# Designing a minibinder for a clostridial HI0074 family protein

The target is a nucleotidyltransferase substrate binding protein of the HI0074 family, from Clostridia.

Target sequence: MRERIVEKFEDFKSALKRLEEGISIEPDKDIIMDGAIQRFEFVFELSWKLMREYLKYTGLEINNPRGVIKYAYQNGVIEDGDKWLKMLSDRNMTSHLYNQKMAWEIYQNIKFEYVELFKKLLLKFEEIISFEL

Starting binder: DAEIRRRIRELKAEYRAVKKIAVKARAALSGMQDVLEDNDNGTQEHHNQFTHWSNAQLKPAIRETQAYIRALEHIMKGLKAAVRALERELAQ

Co-folded model of the target and the binder:
């Protein structure tokens, strides 16, 4: 159980680093923006699955992103529950981006809001792994 | 130093055990609050062990569960502080 959480944490950490690199590039072409959005989708997937493994370790089995976000917030794993739900909504929209304005708006949210949520989660899991596991 | 390390392991094990109790208590509180909201709205969007409870049953149970969670959090805070103090002792 500890090993699975640590493994998922390292995958999340690596994916977040790649997302951060992607958003450090000015998006003067659509492919740069699309690449960052794709990396965001992957980081989001890893983030809720990491939280799911931790909640399972503490005795809760939740098998969907919304439920995991709810219980992660209630247990202090994340502090910004409303922002995480906004992020889930945007993540669900990424498979249906049919115009550049929608893609740009999501990209702005990733760059200026969601990366900070992921960075807070990274710090929280460093604490969890060090103390609780 | 071996005795201090053993005590740290014991305190962390207690912390983990209390954490599991607190997680279950928070899940129960969440279920009670969901049903209270449904009752207030005249809806039934949530289905859990409290689904048919009245607000007269829910409100005191919520208050009692909140108090229980606060006590568990206080215990965990004390256990964490004790571990940190022993870790500082080892670092000297």
């Amino acid at each position: 159980m500890r090993e699975r959480i640590v493994e998922k944490f390292e995958d999340f950490k690596s994916a977040l680093k790649r997302l951060e690199e992607g958003i450090s590039i000015e998006p003067d072409k659509d492919i740069i923006m699309d690449g960052a959005i794709q990396r965001f989708e992957f980081v989001f997937e890893l983030s809720w699955k990491l939280m799911r493994e931790y909640l399972k370790y503490t005795g809760l089995e939740i098998n969907n992103p919304r439920g995991v976000i709810k219980y992660a917030y209630q247990n202090g794993v994340i502090e910004d529950g409303d922002k995480w739900l906004k992020m889930l909504s945007d993540r669900n929209m990424t498979s249906h981006l049919y115009n550049q304005k929608m893609a740009w708006e999501i990209y702005q949210n990733i760059k200026f809001e969601y990366v900070e949520l992921f960075k807070k989660l990274l710090l929280k899991f460093e604490e969890i792994i060090s103390f609780e596991l | 130093d071996a005795e201090i390390r053993r005590r740290i392991r014991e305190l962390k094990a207690e912390y983990r055990a209390v954490k599991k109790i607190a997680v279950k208590a928070r899940a129960a509180l969440s279920g009670m609050q969901d049903v209270l909201e449904d009752n207030d709205n005249g809806t039934q969007e949530h289905h859990n062990q409290f689904t048919h409870w009245s607000n007269a049953q829910l409100k005191p149970a919520i208050r009692e569960t909140q108090a229980y969670i606060r006590a568990l959090e206080h215990i965990m805070k004390g256990l964490k502080a004790a571990v940190r103090a022993l870790e500082r002792e080892l670092a000297q």

All structures and binding outcomes here are computed predictions, not laboratory measurements.

## Variant 1

**Problem.** With Arg26Met/Arg84Ser, how does the binder's predicted binding compare with that of the starting design, the first baseline?

**Solution.** It is predicted to bind worse. Arg26, in the binder's first helix, hydrogen-bonds to and rests against target Asn75, while Arg84, in the second, grazes target Phe131. Methionine cannot donate that bond, and serine has little reach. The variant cannot be placed reliably, and neither substitution can be blamed alone.

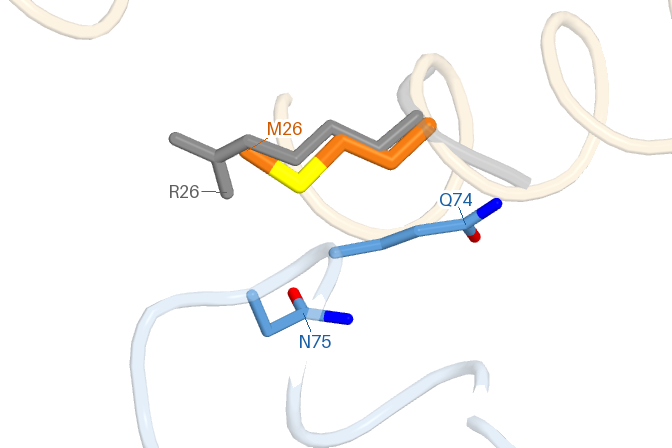
Arg26Met beside target Gln74 and Asn75, with the old side chain gray, the new one orange and target residues blue. Each close-up shows one of several predicted models, with close polar atoms joined by dashes; some don't hold up in repeat predictions, and the text doesn't count them.

## Variant 2

**Problem.** Does Gln49Glu make the predicted association less stable?

**Solution.** No, predicted stability is about the same. Neither residue at this binder loop position keeps contact with the target, so the new charge probably has little to act on. The baseline stays.

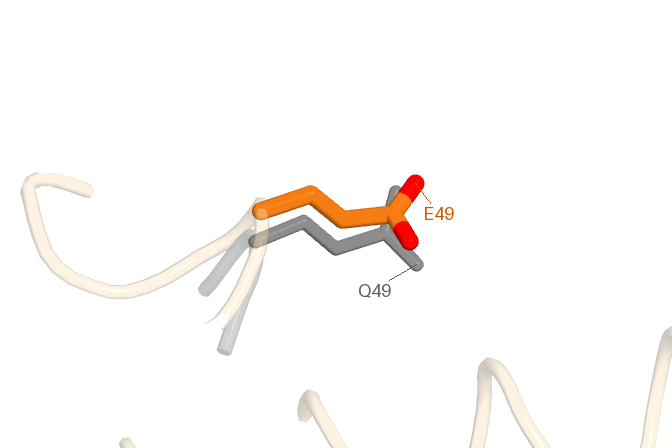
Gln49Glu, with no target residue near enough to draw.

## Variant 3

**Problem.** Does Lys20Trp give better predicted affinity than the baseline has?

**Solution.** No, predicted affinity is poorer. Lys20, in the binder's first helix, lies against target Thr58, whereas the tryptophan variant has no dependable pose. A rigid double ring may fit badly where a slender, flexible chain can adapt.

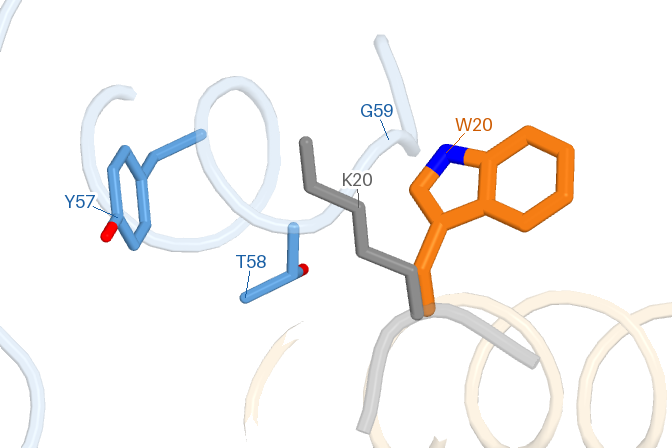
Lys20Trp near target Tyr57, Thr58 and Gly59.

## Variant 4

**Problem.** Does Tyr15Glu strengthen or weaken the modelled complex?

**Solution.** It weakens the modelled complex greatly. Tyr15, in the binder's first helix, sits against target Phe131 and Glu132. Glutamate removes the aromatic surface and would bring negative charge near Glu132, which may be why no reliable binding arrangement emerges.

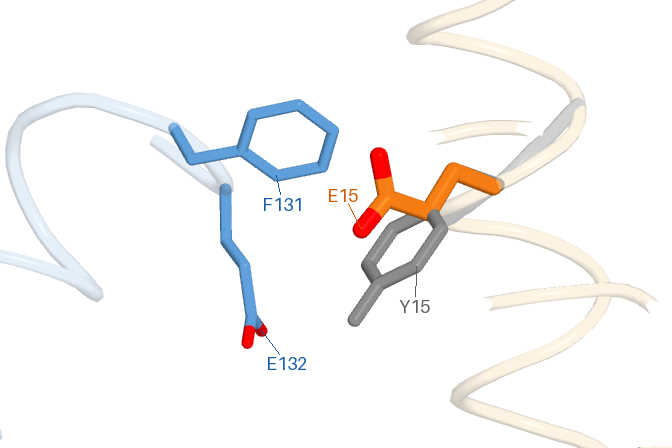
Tyr15Glu overlaid on the baseline's pose, with target Phe131 and Glu132.

## Variant 5

**Problem.** Following Ala28Val, how does predicted binding compare with the baseline's?

**Solution.** The variant is predicted to bind better and becomes the baseline. Neither alanine nor valine at this first-helix position steadily touches the target, so contacts do not explain the gain. Better packing within the binder is one possibility.

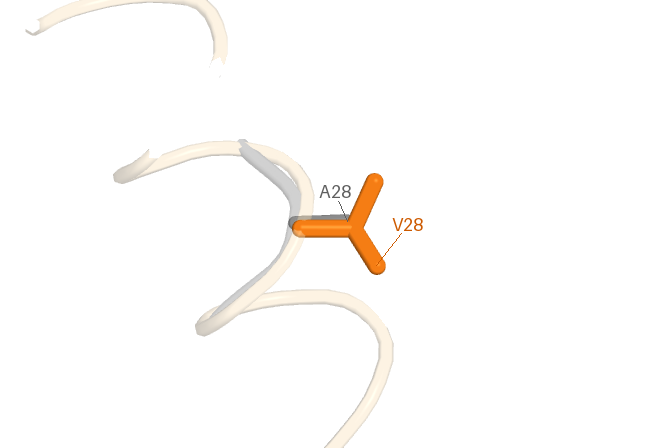
Ala28Val, with no target residue close enough to show.

## Variant 6

**Problem.** Does Lys12Trp/Lys20Thr make the predicted association less stable?

**Solution.** Yes, it is predicted to be much less stable. In the baseline, binder Lys12 leans on target Phe131 and Lys20 on target Thr58, but the variant's placement is uncertain. Both substitutions remove a positive charge and a flexible chain, and their effects cannot be separated.

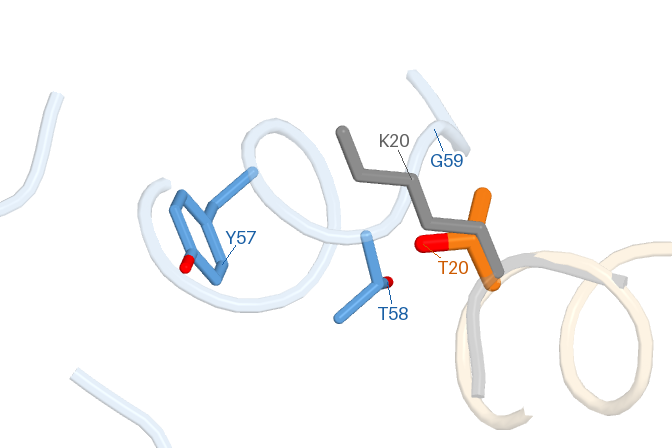
Lys20Thr overlaid on the baseline's pose, with target Tyr57, Thr58 and Gly59.

## Variant 7

**Problem.** Does Ala27Val improve on the baseline's predicted affinity?

**Solution.** No, predicted affinity falls. Binder Ala27, in the first helix, only brushes target Leu60 and Tyr71, while valine presses against Leu60. Binder Arg26 gains contact with target Gln74, and Ser30 with Tyr71, but Arg26 loses its hydrogen bond to Asn75. The extra bulk may shift the helix, so added contact need not mean a better fit.

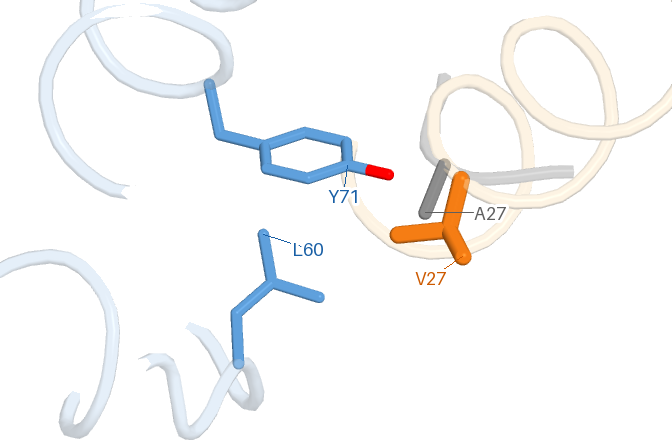
Ala27Val with target Leu60 and Tyr71.

## Variant 8

**Problem.** Does Arg26Ala strengthen or weaken the predicted complex?

**Solution.** The predicted complex is weaker. Alanine gives up arginine's hydrogen bond and packing with target Asn75, only skimming Tyr71, Gln74 and Asn75. Binder Lys19 trades its hydrogen bond to Tyr54 and salt bridge with Glu132 for a bond to Asn75's backbone, while binder Val23 meets Asn75 and Ser30 meets Tyr71. These adjustments apparently fail to make up for the missing side-chain surface.

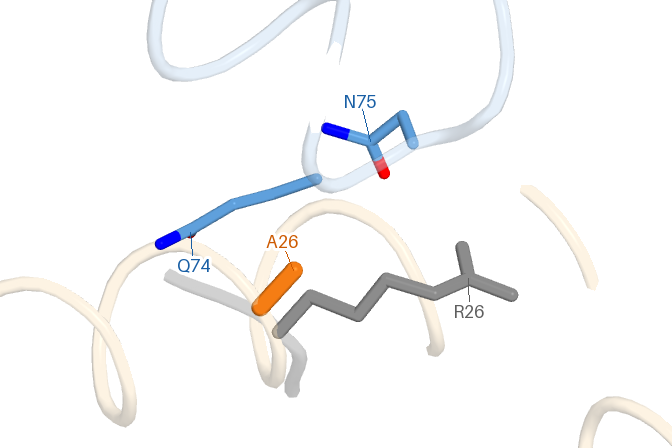
Arg26Ala with target Gln74 and Asn75.

## Variant 9

**Problem.** After Ser30Pro, how does predicted binding compare with the baseline's?

**Solution.** The variant is predicted to bind far worse. Binder Ser30 hydrogen-bonds to target Lys70 and Gln74, and with proline no trustworthy pose remains. Proline lacks both the hydroxyl and the backbone NH, so it probably removes those bonds and distorts the first helix.

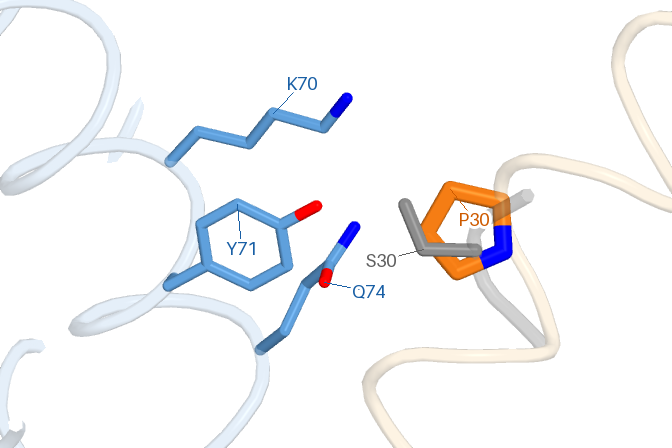
Ser30Pro with target Lys70, Tyr71 and Gln74.

## Variant 10

**Problem.** Does Arg26Ile make the modelled association less stable?

**Solution.** No, the modelled association becomes more stable, and this is the new baseline. Isoleucine forgoes arginine's hydrogen bond to target Asn75 but fits against both Gln74 and Asn75. Binder Lys19 loses its links to target Tyr54 and Glu132, as with Arg26Ala, so that loss alone does not decide the outcome. A compact, branched side chain may cover this patch better than alanine; methionine was tested only in a pair.

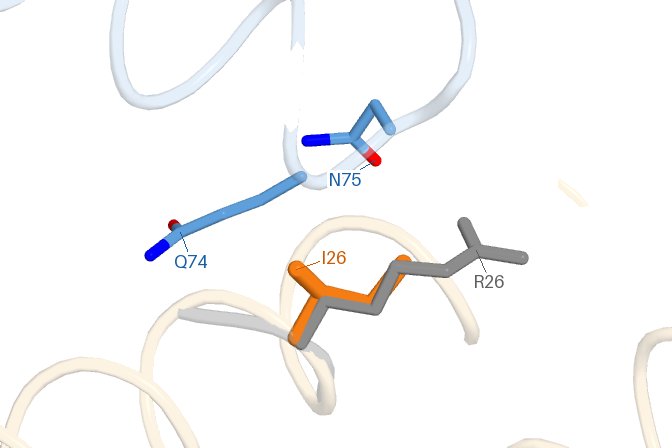
Arg26Ile with target Gln74 and Asn75.

## Variant 11

**Problem.** Does Tyr15Trp/Lys19Ile give better predicted affinity than the baseline has?

**Solution.** No, predicted affinity is far poorer. Binder Trp15 meets target Phe131 and Glu132, as tyrosine does. Binder Lys19 lightly touches Tyr54, Thr58, Asn75 and Glu132, while isoleucine grazes just Tyr54 and Glu132. These small differences hardly explain the drop, though either the larger ring or the lost charge could contribute.

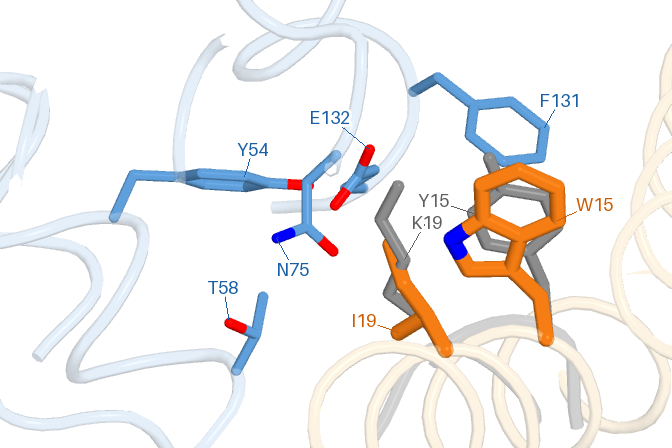
Tyr15Trp/Lys19Ile with target Tyr54, Thr58, Asn75, Phe131 and Glu132.

## Variant 12

**Problem.** Does Tyr15Met/Asp34Thr strengthen or weaken the modelled complex?

**Solution.** It weakens the modelled complex sharply, leaving the binder's position unresolved. Methionine lacks the ring that Tyr15 sets against target Phe131 and Glu132. Threonine cannot form the salt bridge that Asp34, late in the first helix, makes with target Lys70. Either loss could matter.

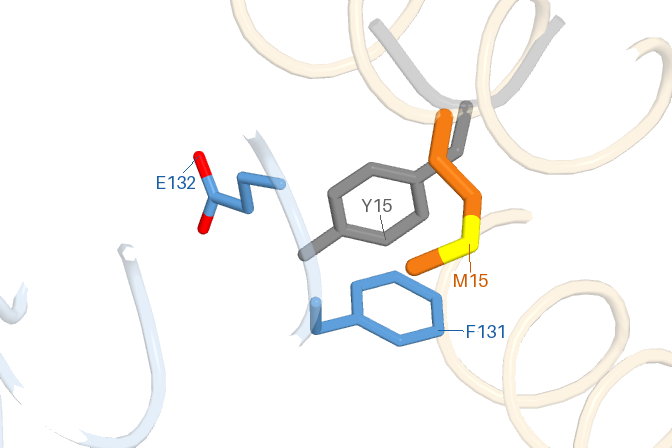
Tyr15Met overlaid on the baseline's pose, with target Phe131 and Glu132.

## Variant 13

**Problem.** With Lys19Ala/Asp34Glu, how does predicted binding compare with the baseline's?

**Solution.** The variant is predicted to bind much worse and has no reliable pose. Alanine removes binder Lys19's charge and the reach behind its faint contacts, including target Glu132. Glutamate keeps Asp34's charge, but its extra length may misalign the salt bridge with target Lys70. Neither substitution is tested alone.

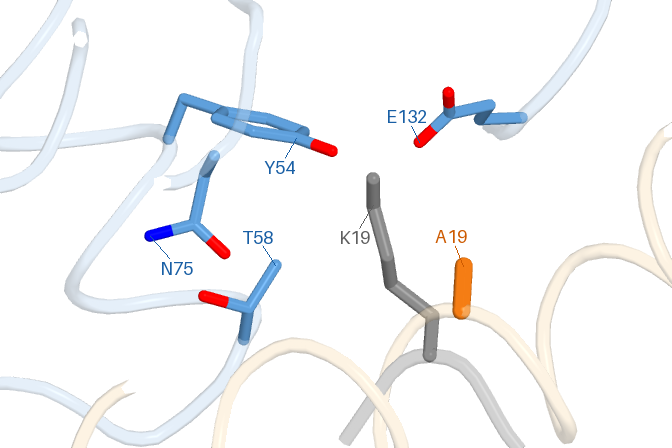
Lys19Ala with target Tyr54, Thr58, Asn75 and Glu132.

## Variant 14

**Problem.** Does Glu64Ala/Arg84His make the predicted association less stable?

**Solution.** No, predicted stability rises, and both substitutions join the baseline. Both lie in the binder's second helix, where position 64 has no lasting target contact before or after. Arg84 only skims target Glu127, whereas His84 settles against Phe131, and binder Lys19 regains its salt bridge with Glu132. Ring-to-ring packing is a plausible contributor, but alanine may also help by favoring the helix, so the credit belongs to the pair.

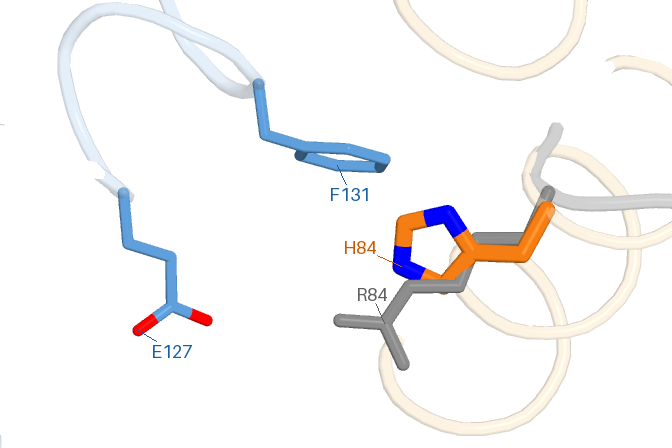
Arg84His with target Glu127 and Phe131.

## Variant 15

**Problem.** Does Lys12Asp improve on the baseline's predicted affinity?

**Solution.** No, predicted affinity is far lower. Binder Lys12 rests on target Phe131, while the aspartate variant cannot be positioned with confidence. Aspartate offers little hydrocarbon surface to the ring, and its charge may be repelled by nearby target Glu132.

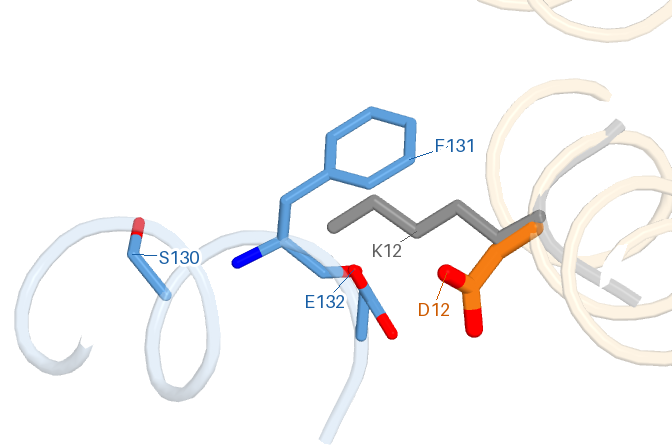
Lys12Asp overlaid on the baseline's pose, with target Ser130, Phe131 and Glu132.

## Variant 16

**Problem.** Does Tyr15Asp/Val23Tyr strengthen or weaken the predicted complex?

**Solution.** The predicted complex is much weaker, with no dependable arrangement. Aspartate replaces the binder's ring beside target Phe131 and Glu132 with an acid, echoing Tyr15Glu. Tyrosine may also crowd the spot where binder Val23 nestles against target Thr58 and Leu60, though its own effect is unknown.

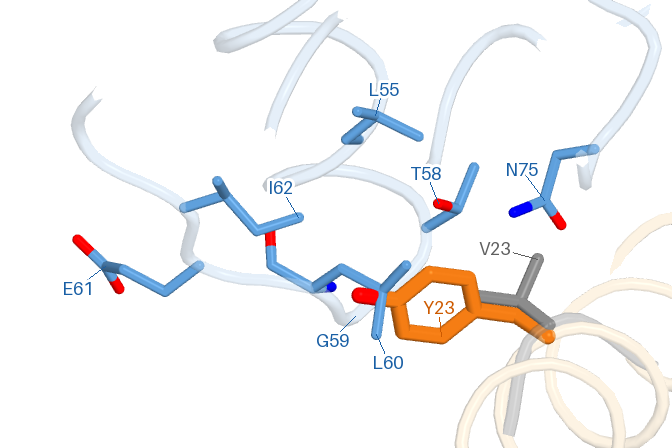
Val23Tyr overlaid on the baseline's pose, with nearby target residues including Thr58, Leu60 and Asn75.

## The best design

Variant 14 is the best overall, carrying Arg26Ile/Ala28Val/Glu64Ala/Arg84His. It is predicted to bind far better than the starting design, with a confidently modelled interface.

Final binder: DAEIRRRIRELKAEYRAVKKIAVKAIAVLSGMQDVLEDNDNGTQEHHNQFTHWSNAQLKPAIRATQAYIRALEHIMKGLKAAVHALERELAQ

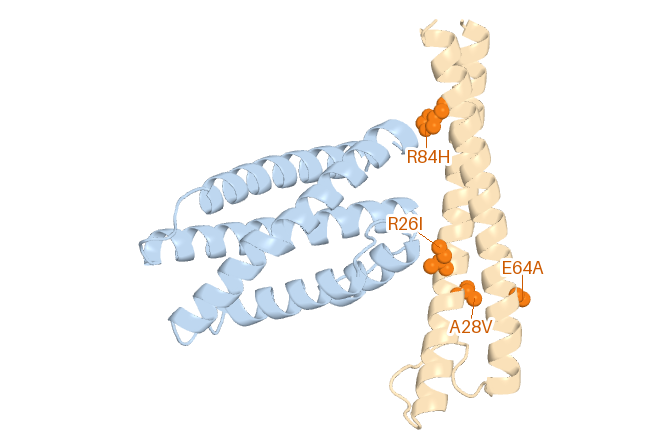
The whole final complex, with the target pale blue, the binder pale orange and side chains that differ from the start as orange spheres.

## What this target wants from a binder

The predictions favor surrounding target Phe131 with rings and hydrocarbon chains, supplied by binder Lys12, Tyr15, Lys80, Val83 and His84. Positive side chains complement the neighboring acids: binder Lys19 pairs with target Glu132, and Lys80 with Glu127. Every variant that replaces Tyr15 fares far worse, although only glutamate is tested alone.

Further along the first helix, the predictions favor modest bulk: flexible Lys20 against target Thr58, Val23 against Thr58 and Leu60, branched Ile26 against Gln74 and Asn75, and small Ala27. Polar contacts complete the interface, with binder Ser30 hydrogen-bonding to target Lys70 and Gln74 while touching Tyr71, and Asp34 pairing with Lys70. Val28 helps without steady target contact, and Ala64 is supported only together with His84.

The predictions disfavor acids at binder positions 12 and 15, tryptophan at 20, alanine at 26, valine at 27 and proline at 30. Changes at 19, 23 and 34 also warrant caution, though each is tested only alongside another substitution.